The target is a bacterial B12-binding domain-containing protein.

Target sequence: MDILKPLLAAGNVKNRGVVVLGTVKGDLHDIGKNLVGMMMKGKGLTVIDLGTDVPPARFVEQAIANNANIIACSALLTTTMKEMASVVKAVQDAGLQDTIKVMIGGAPVTESFKSTIGADRYTADAATAAEVALQLCQSA

Starting minibinder sequence: SFFEFLNRQLTIIRRYLKHQELEKEVIGKLLMDQFDSLAKEHREGGGDPAEALAVGREIEDLFELVKDEPGNRALYERFLRLFRAMQ

The predicted pose of the binder on its target:
Amino acid sequence: MDILKPLLAAGNVKNRGVVVLGTVKGDLHDIGKNLVGMMMKGKGLTVIDLGTDVPPARFVEQAIANNANIIACSALLTTTMKEMASVVKAVQDAGLQDTIKVMIGGAPVTESFKSTIGADRYTADAATAAEVALQLCQSA
Amino acid sequence: SFFEFLNRQLTIIRRYLKHQELEKEVIGKLLMDQFDSLAKEHREGGGDPAEALAVGREIEDLFELVKDEPGNRALYERFLRLFRAMQ
Repeated sequence: MDILKPLLAAGNVKNRGVVVLGTVKGDLHDIGKNLVGMMMKGKGLTVIDLGTDVPPARFVEQAIANNANIIACSALLTTTMKEMASVVKAVQDAGLQDTIKVMIGGAPVTESFKSTIGADRYTADAATAAEVALQLCQSA
Repeated sequence: SFFEFLNRQLTIIRRYLKHQELEKEVIGKLLMDQFDSLAKEHREGGGDPAEALAVGREIEDLFELVKDEPGNRALYERFLRLFRAMQ
């Protein structure tokens, strides 16, 4: 047992994947985003939290700079959730849609909206977001 | 701790409600998200059960302030069922 403990620690590096997290441009609400970030860290994911009012290009730039598996973006207003489509487009324009997955969430966001904009995953709550993010990172 | 984090989040939510920074329907959705995370952590044995229940009561107190919004009625009923089952 003691011999396996160091090996498990080395094999269970808390960086089980890298997520770039933020609230979309024009939206300053961070309550749900912060909960998502905490749950993801609890799963051993590395979270690069960009804060709020994050332009689409910055999500992509930071994902590239940090070798992120996931961009997770949040919105709390119906008027700002449309910026999620701009994030999806920015990933596509960079040619990264096969290597970076876009996750979306927030009070006004729905599965139908995810499908409309071509995001990879929608989640209704922070615990599910963390589980899905870990699954996506492990299946890559 | 995770429960201490949730308490800080609830303090911010209470401020948003007091100052009308967010619509009450949005507050209801935030409260339900906080509770779903709380309940999951409690089911999985994380932390002190008494502390988890105290956080649940804080969520209940805030939900009571927004429960009459049409978009929050179903959320509040779901919260009550799940919180009772948690106890």

All structures and binding effects here are computed, and only experiments could confirm them.

Might changing the binder's Leu30 to Asp be expected to weaken binding? Yes, poorer binding is expected. Leu30, in the second helix, rests against target Leu76, and the variant cannot be placed reliably on the target. A charged group probably suits this greasy spot poorly. The starting design remains the parent, meaning the best design so far.

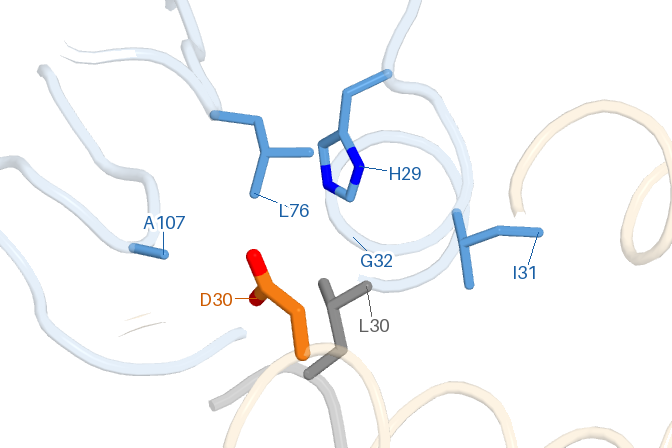
Leu30 to Asp, with the old side chain gray, the new one orange and target residues, including Ile31 and Leu76, blue. In every panel, a dashed line is a polar contact in that particular model; a bond that most other predictions lack is treated as absent in the text.

Relative to the parent, would Asp36 to Thr raise or lower predicted binding? Raise it, most likely. Asp36 sits close to target Asp125, pairing two negative charges. Neutral threonine only grazes that residue, so the gain plausibly comes from relieved repulsion. Binder Asp33 also picks up contact with target Leu35. This variant becomes the parent.

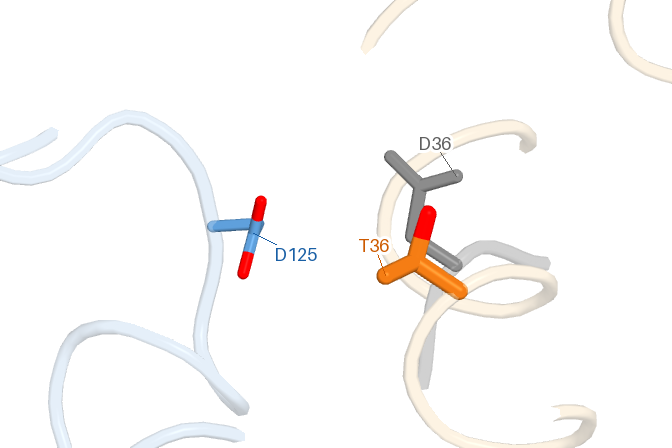
Asp36 to Thr beside target Asp125.

Would ordering Ser37 to Tyr give me a better binder than I have now? No, a far worse one is predicted. Ser37 fits against target Leu35 and Met39, whereas the tyrosine variant has no dependable bound arrangement. There may be too little room for a ring on this part of the second helix. Serine stays.

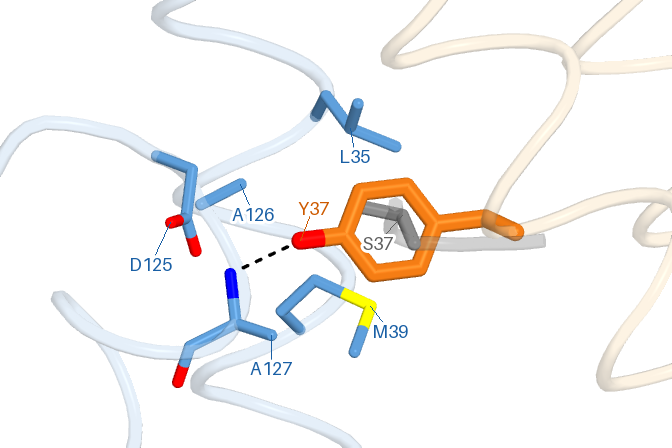
Ser37 to Tyr near target Leu35, Met39 and Ala126.

Does Gln9 to Phe improve complementarity with the target? No, modelled binding worsens greatly. Gln9, in the first helix, lies against target Ile31 and hydrogen-bonds to its backbone. Phenylalanine's side chain cannot make that bond, a likely cause, although how this variant would sit is uncertain. The parent is unchanged.

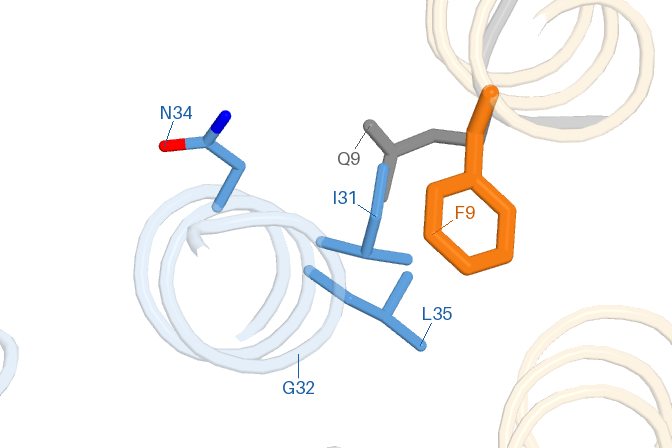
Gln9 to Phe, laid onto the parent's pose, near target Ile31, Asn34 and Leu35.

Is the Asp33 to Glu variant a stronger binder? No, it is predicted to be weaker. Asp33 touches target Leu35 and Asp125 and, despite the nearby like charge, hydrogen-bonds to the backbone of target Ala126. Glutamate yields no trustworthy complex. It keeps the charge but reaches farther, which suggests that length matters here. The parent keeps aspartate.

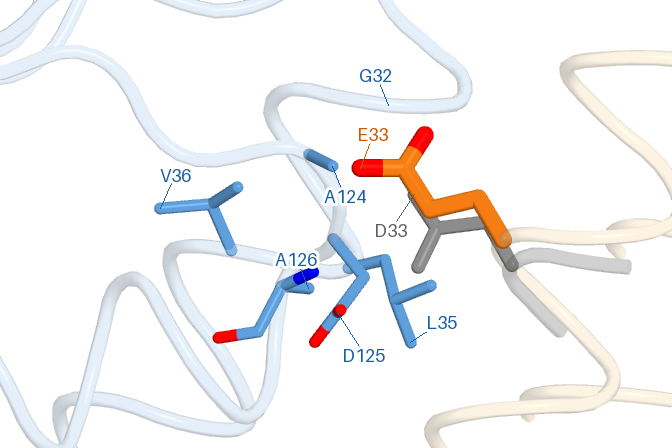
Asp33 to Glu near target Leu35, Asp125 and Ala126.

How is binding affected by Asp33 to Tyr? Very negatively, in the prediction. The variant's position on the target is unresolved, so its contacts are unknown. A bulky ring probably cannot reproduce the short aspartate's approach to the backbone of target Ala126. The substitution is dropped.

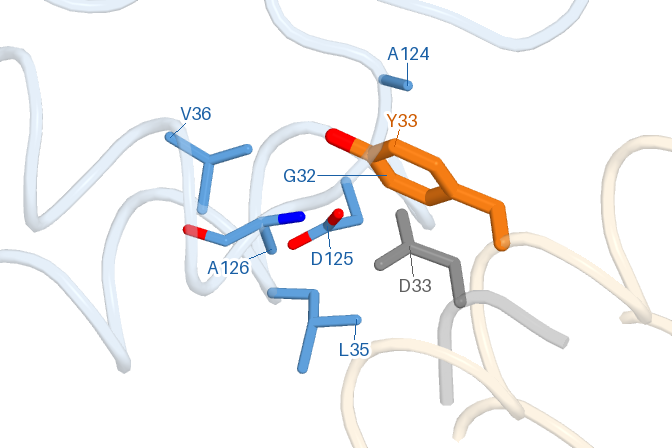
Asp33 to Tyr with target Leu35, Asp125 and Ala126.

Might the Glu41 to Val variant be expected to bind more poorly? No; it is expected to bind far better. Glu41, in the second helix, hardly reaches target Met39, while valine packs against it. A compact nonpolar side chain is presumably a better partner for methionine than a carboxylate is. Val41 joins Thr36 in the parent.

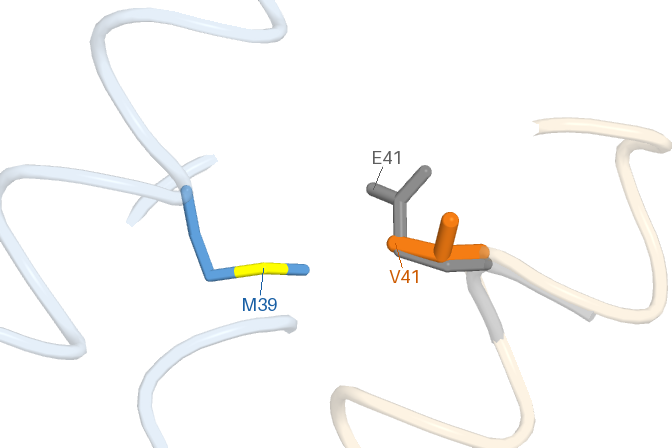
Glu41 to Val beside target Met39.

Relative to the new parent, would Phe5 to Met raise or lower predicted binding? Lower it, and by a lot. The first-helix ring of Phe5 spans target Asn34, Leu35 and Met38. Methionine keeps Leu35 and Met38 but loses Asn34, and binder Leu30 comes away from target Ile31. The ring's shape seems to matter as well as its greasiness. Phe5 stays.

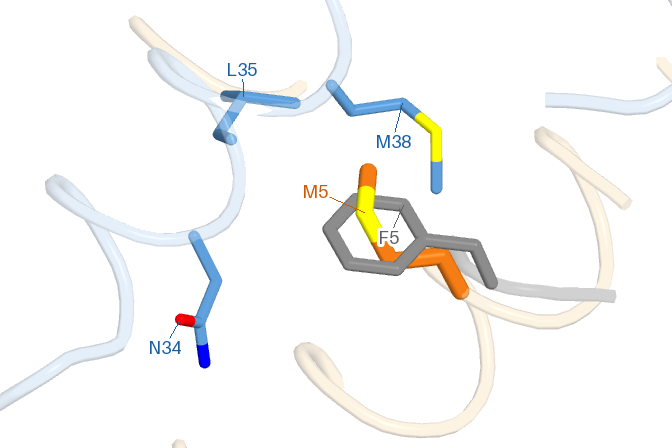
Phe5 to Met with target Asn34, Leu35 and Met38.

Would ordering Lys40 to Ala give me a better binder? Yes, a better one is predicted. Lys40 forms a salt bridge with target Glu131 but also sits near the positive target Lys43. Alanine gives up both and only brushes target Met39 and Ala127. Elsewhere, binder Glu44 gains a salt bridge with target Lys43, while binder Phe2 loses touch with target Leu35. Better charge pairing around Lys43 may outweigh the losses. Ala40 is carried forward.

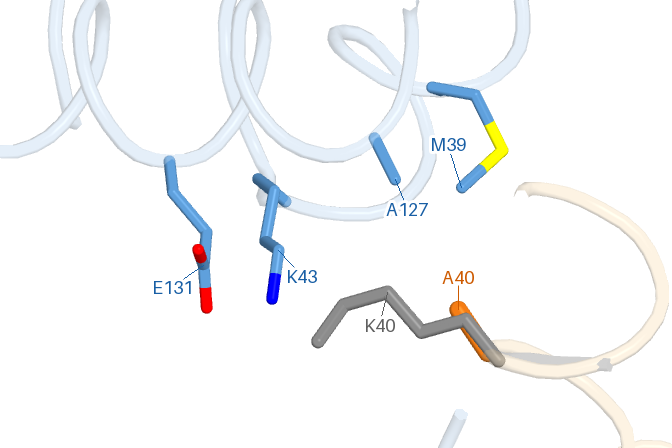
Lys40 to Ala among target Met39, Lys43, Ala127 and Glu131.

Does Ile12 to Met improve complementarity at the interface? No, computed binding is about the same. Both side chains lean on target Ile31 from the first helix, so one nonpolar contact apparently stands in for the other. The parent retains isoleucine in this trial.

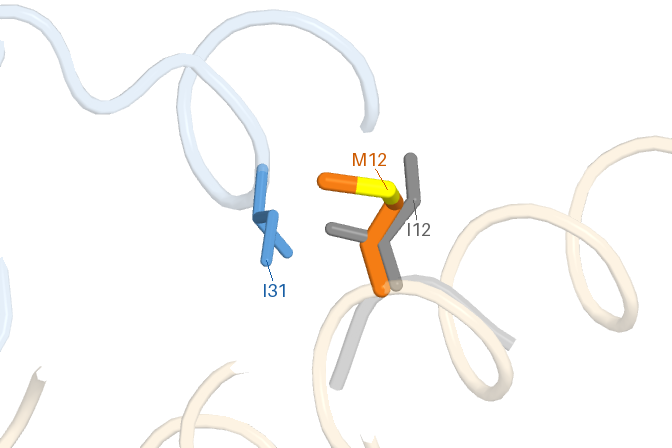
Ile12 to Met beside target Ile31.

With Ala40 now in place, is the Phe5 to Met variant a stronger binder? No, it is again predicted to be far weaker. Contact with target Asn34 disappears as before, and this time binder Gln9 loses its bond to the backbone of target Ile31. Binder Phe2 regains target Leu35, evidently without making up the difference. The parent stands.

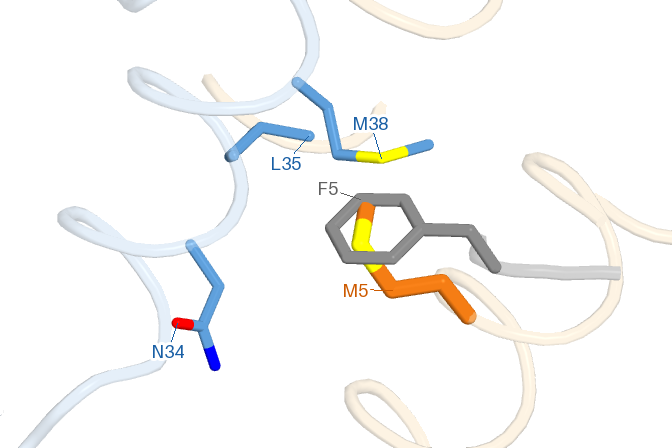
Phe5 to Met near target Asn34, Leu35 and Met38.

How is binding affected by Ile12 to Lys? Positively, as modelled. Lysine preserves the contact with target Ile31 and adds a salt bridge to target Asp30. Its hydrocarbon stem can pack while its tip pairs with an acid. Since methionine offered packing alone and changed little, the charge pair is the likely benefit. Lys12 enters the parent.

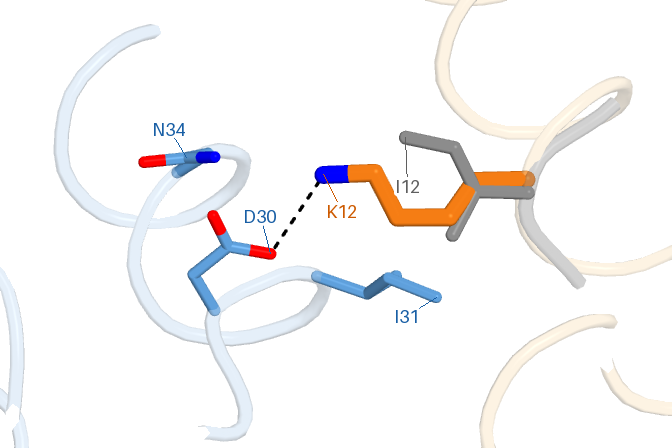
Ile12 to Lys with target Asp30, Ile31 and Asn34.

Might the Asp33 to Arg variant be expected to bind more poorly? Yes, much poorer binding is expected. Arginine removes the like-charge pairing with target Asp125 and bonds to the backbone of target Ala124. However, it forfeits the bond to target Ala126 and the packing against target Leu35 and Asp125. That close fit appears to be worth more than relief from repulsion, and Asp33 remains.

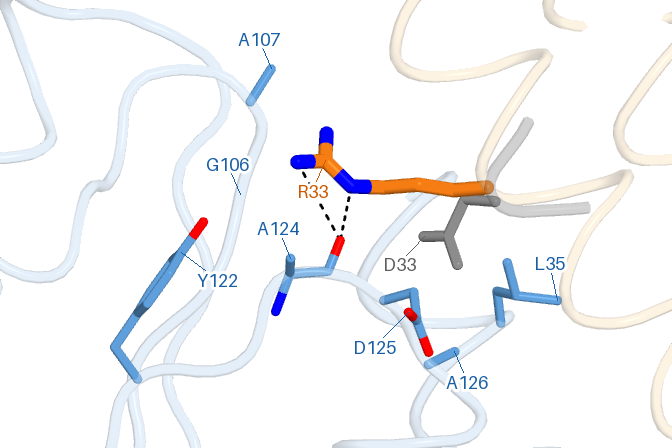
Asp33 to Arg near target Leu35, Ala124, Asp125 and Ala126.

Relative to the parent, would Gln9 to Thr raise or lower predicted binding? Lower it, and sharply. Threonine is polar but shorter: it scarcely meets target Ile31 and makes no bond to its backbone. Binder Phe2 does gain contact with target Leu35. Together with the phenylalanine trial, this suggests that position 9 needs both reach and a hydrogen-bonding tip. Glutamine is kept.

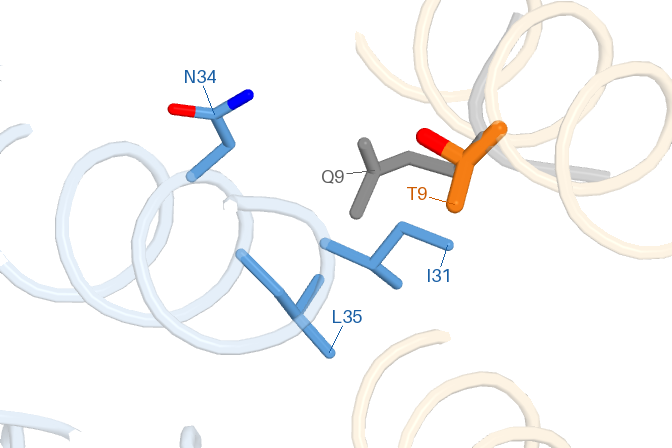
Gln9 to Thr with target Ile31, Asn34 and Leu35.

Would ordering Phe5 to Trp give me a better binder than the parent? No, the prediction is far worse. Tryptophan keeps target Asn34, Leu35 and Met38 and adds target Ile3, and binder Phe2 picks up Leu35. Yet binder Gln9 and Leu30 both lose their hold on target Ile31, including the glutamine's backbone bond. The larger ring may gain local contact by displacing its neighbours. The substitution is set aside.

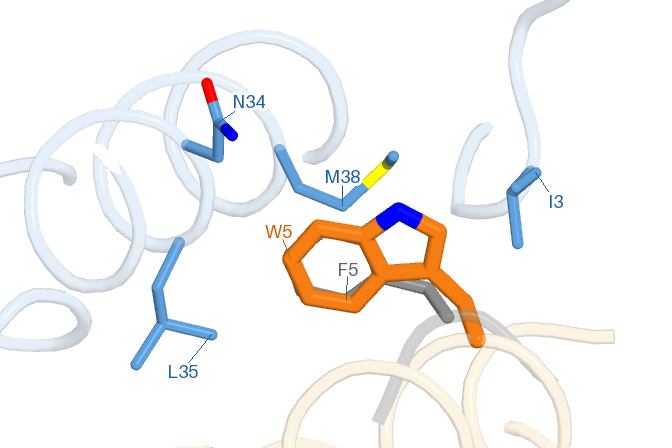
Phe5 to Trp among target Ile3, Asn34, Leu35 and Met38.

Does Asp33 to Val improve complementarity with the target? No, computed binding worsens greatly. Valine still touches target Asp125 but loses target Leu35, which binder Phe2 now contacts, and its side chain cannot bond to target Ala126. As the other substitutions here suggest, the site seems to need a short hydrogen-bond acceptor. The parent is retained.

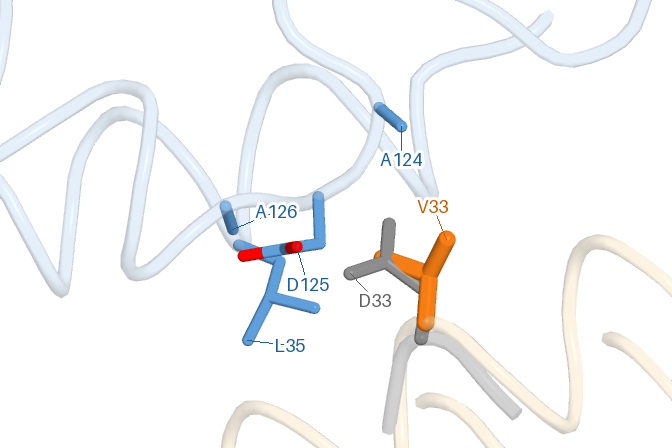
Asp33 to Val near target Leu35, Asp125 and Ala126.

The best design overall carries Ile12 to Lys, Asp36 to Thr, Lys40 to Ala and Glu41 to Val. It is predicted to bind far better than the start, and its interface is modelled with confidence.

Final sequence: SFFEFLNRQLTKIRRYLKHQELEKEVIGKLLMDQFTSLAAVHREGGGDPAEALAVGREIEDLFELVKDEPGNRALYERFLRLFRAMQ

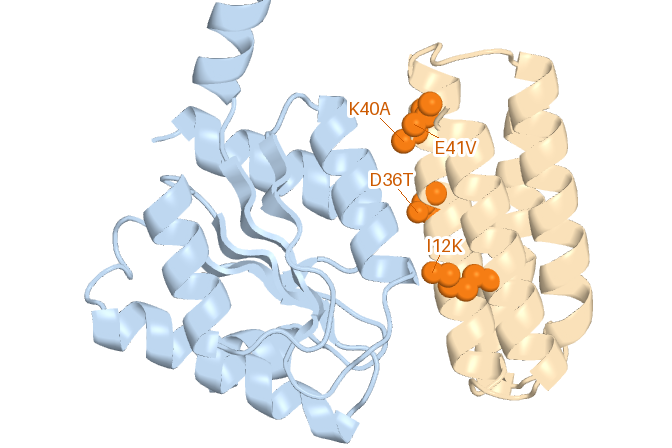
The whole final complex, with the target pale blue, the binder pale orange and the side chains that differ from the start as orange spheres.

The predictions favor a binder that covers the target's nonpolar Ile31, Leu35, Met38 and Met39 while bonding to nearby backbone. On the binder's first helix, that means phenylalanine at 5, glutamine at 9 to reach the backbone of target Ile31, and lysine at 12 to pair with target Asp30. Binder Phe2, Ile13, Tyr16, Leu22, Val26 and Lys29 add packing, though no trial tests them.

On the second helix, the predictions favor nonpolar leucine at 30, aspartate at 33 for the backbone of target Ala126, small serine at 37 and valine at 41 against target Met39. Small neutral residues at 36 and 40 avoid like charges beside target Asp125 and Lys43, and binder Glu44 pairs with the latter. The predictions disfavor an acid at 30 or 41, a bulky ring at 37, and every replacement tried at 5, 9 and 33, even chemically similar ones.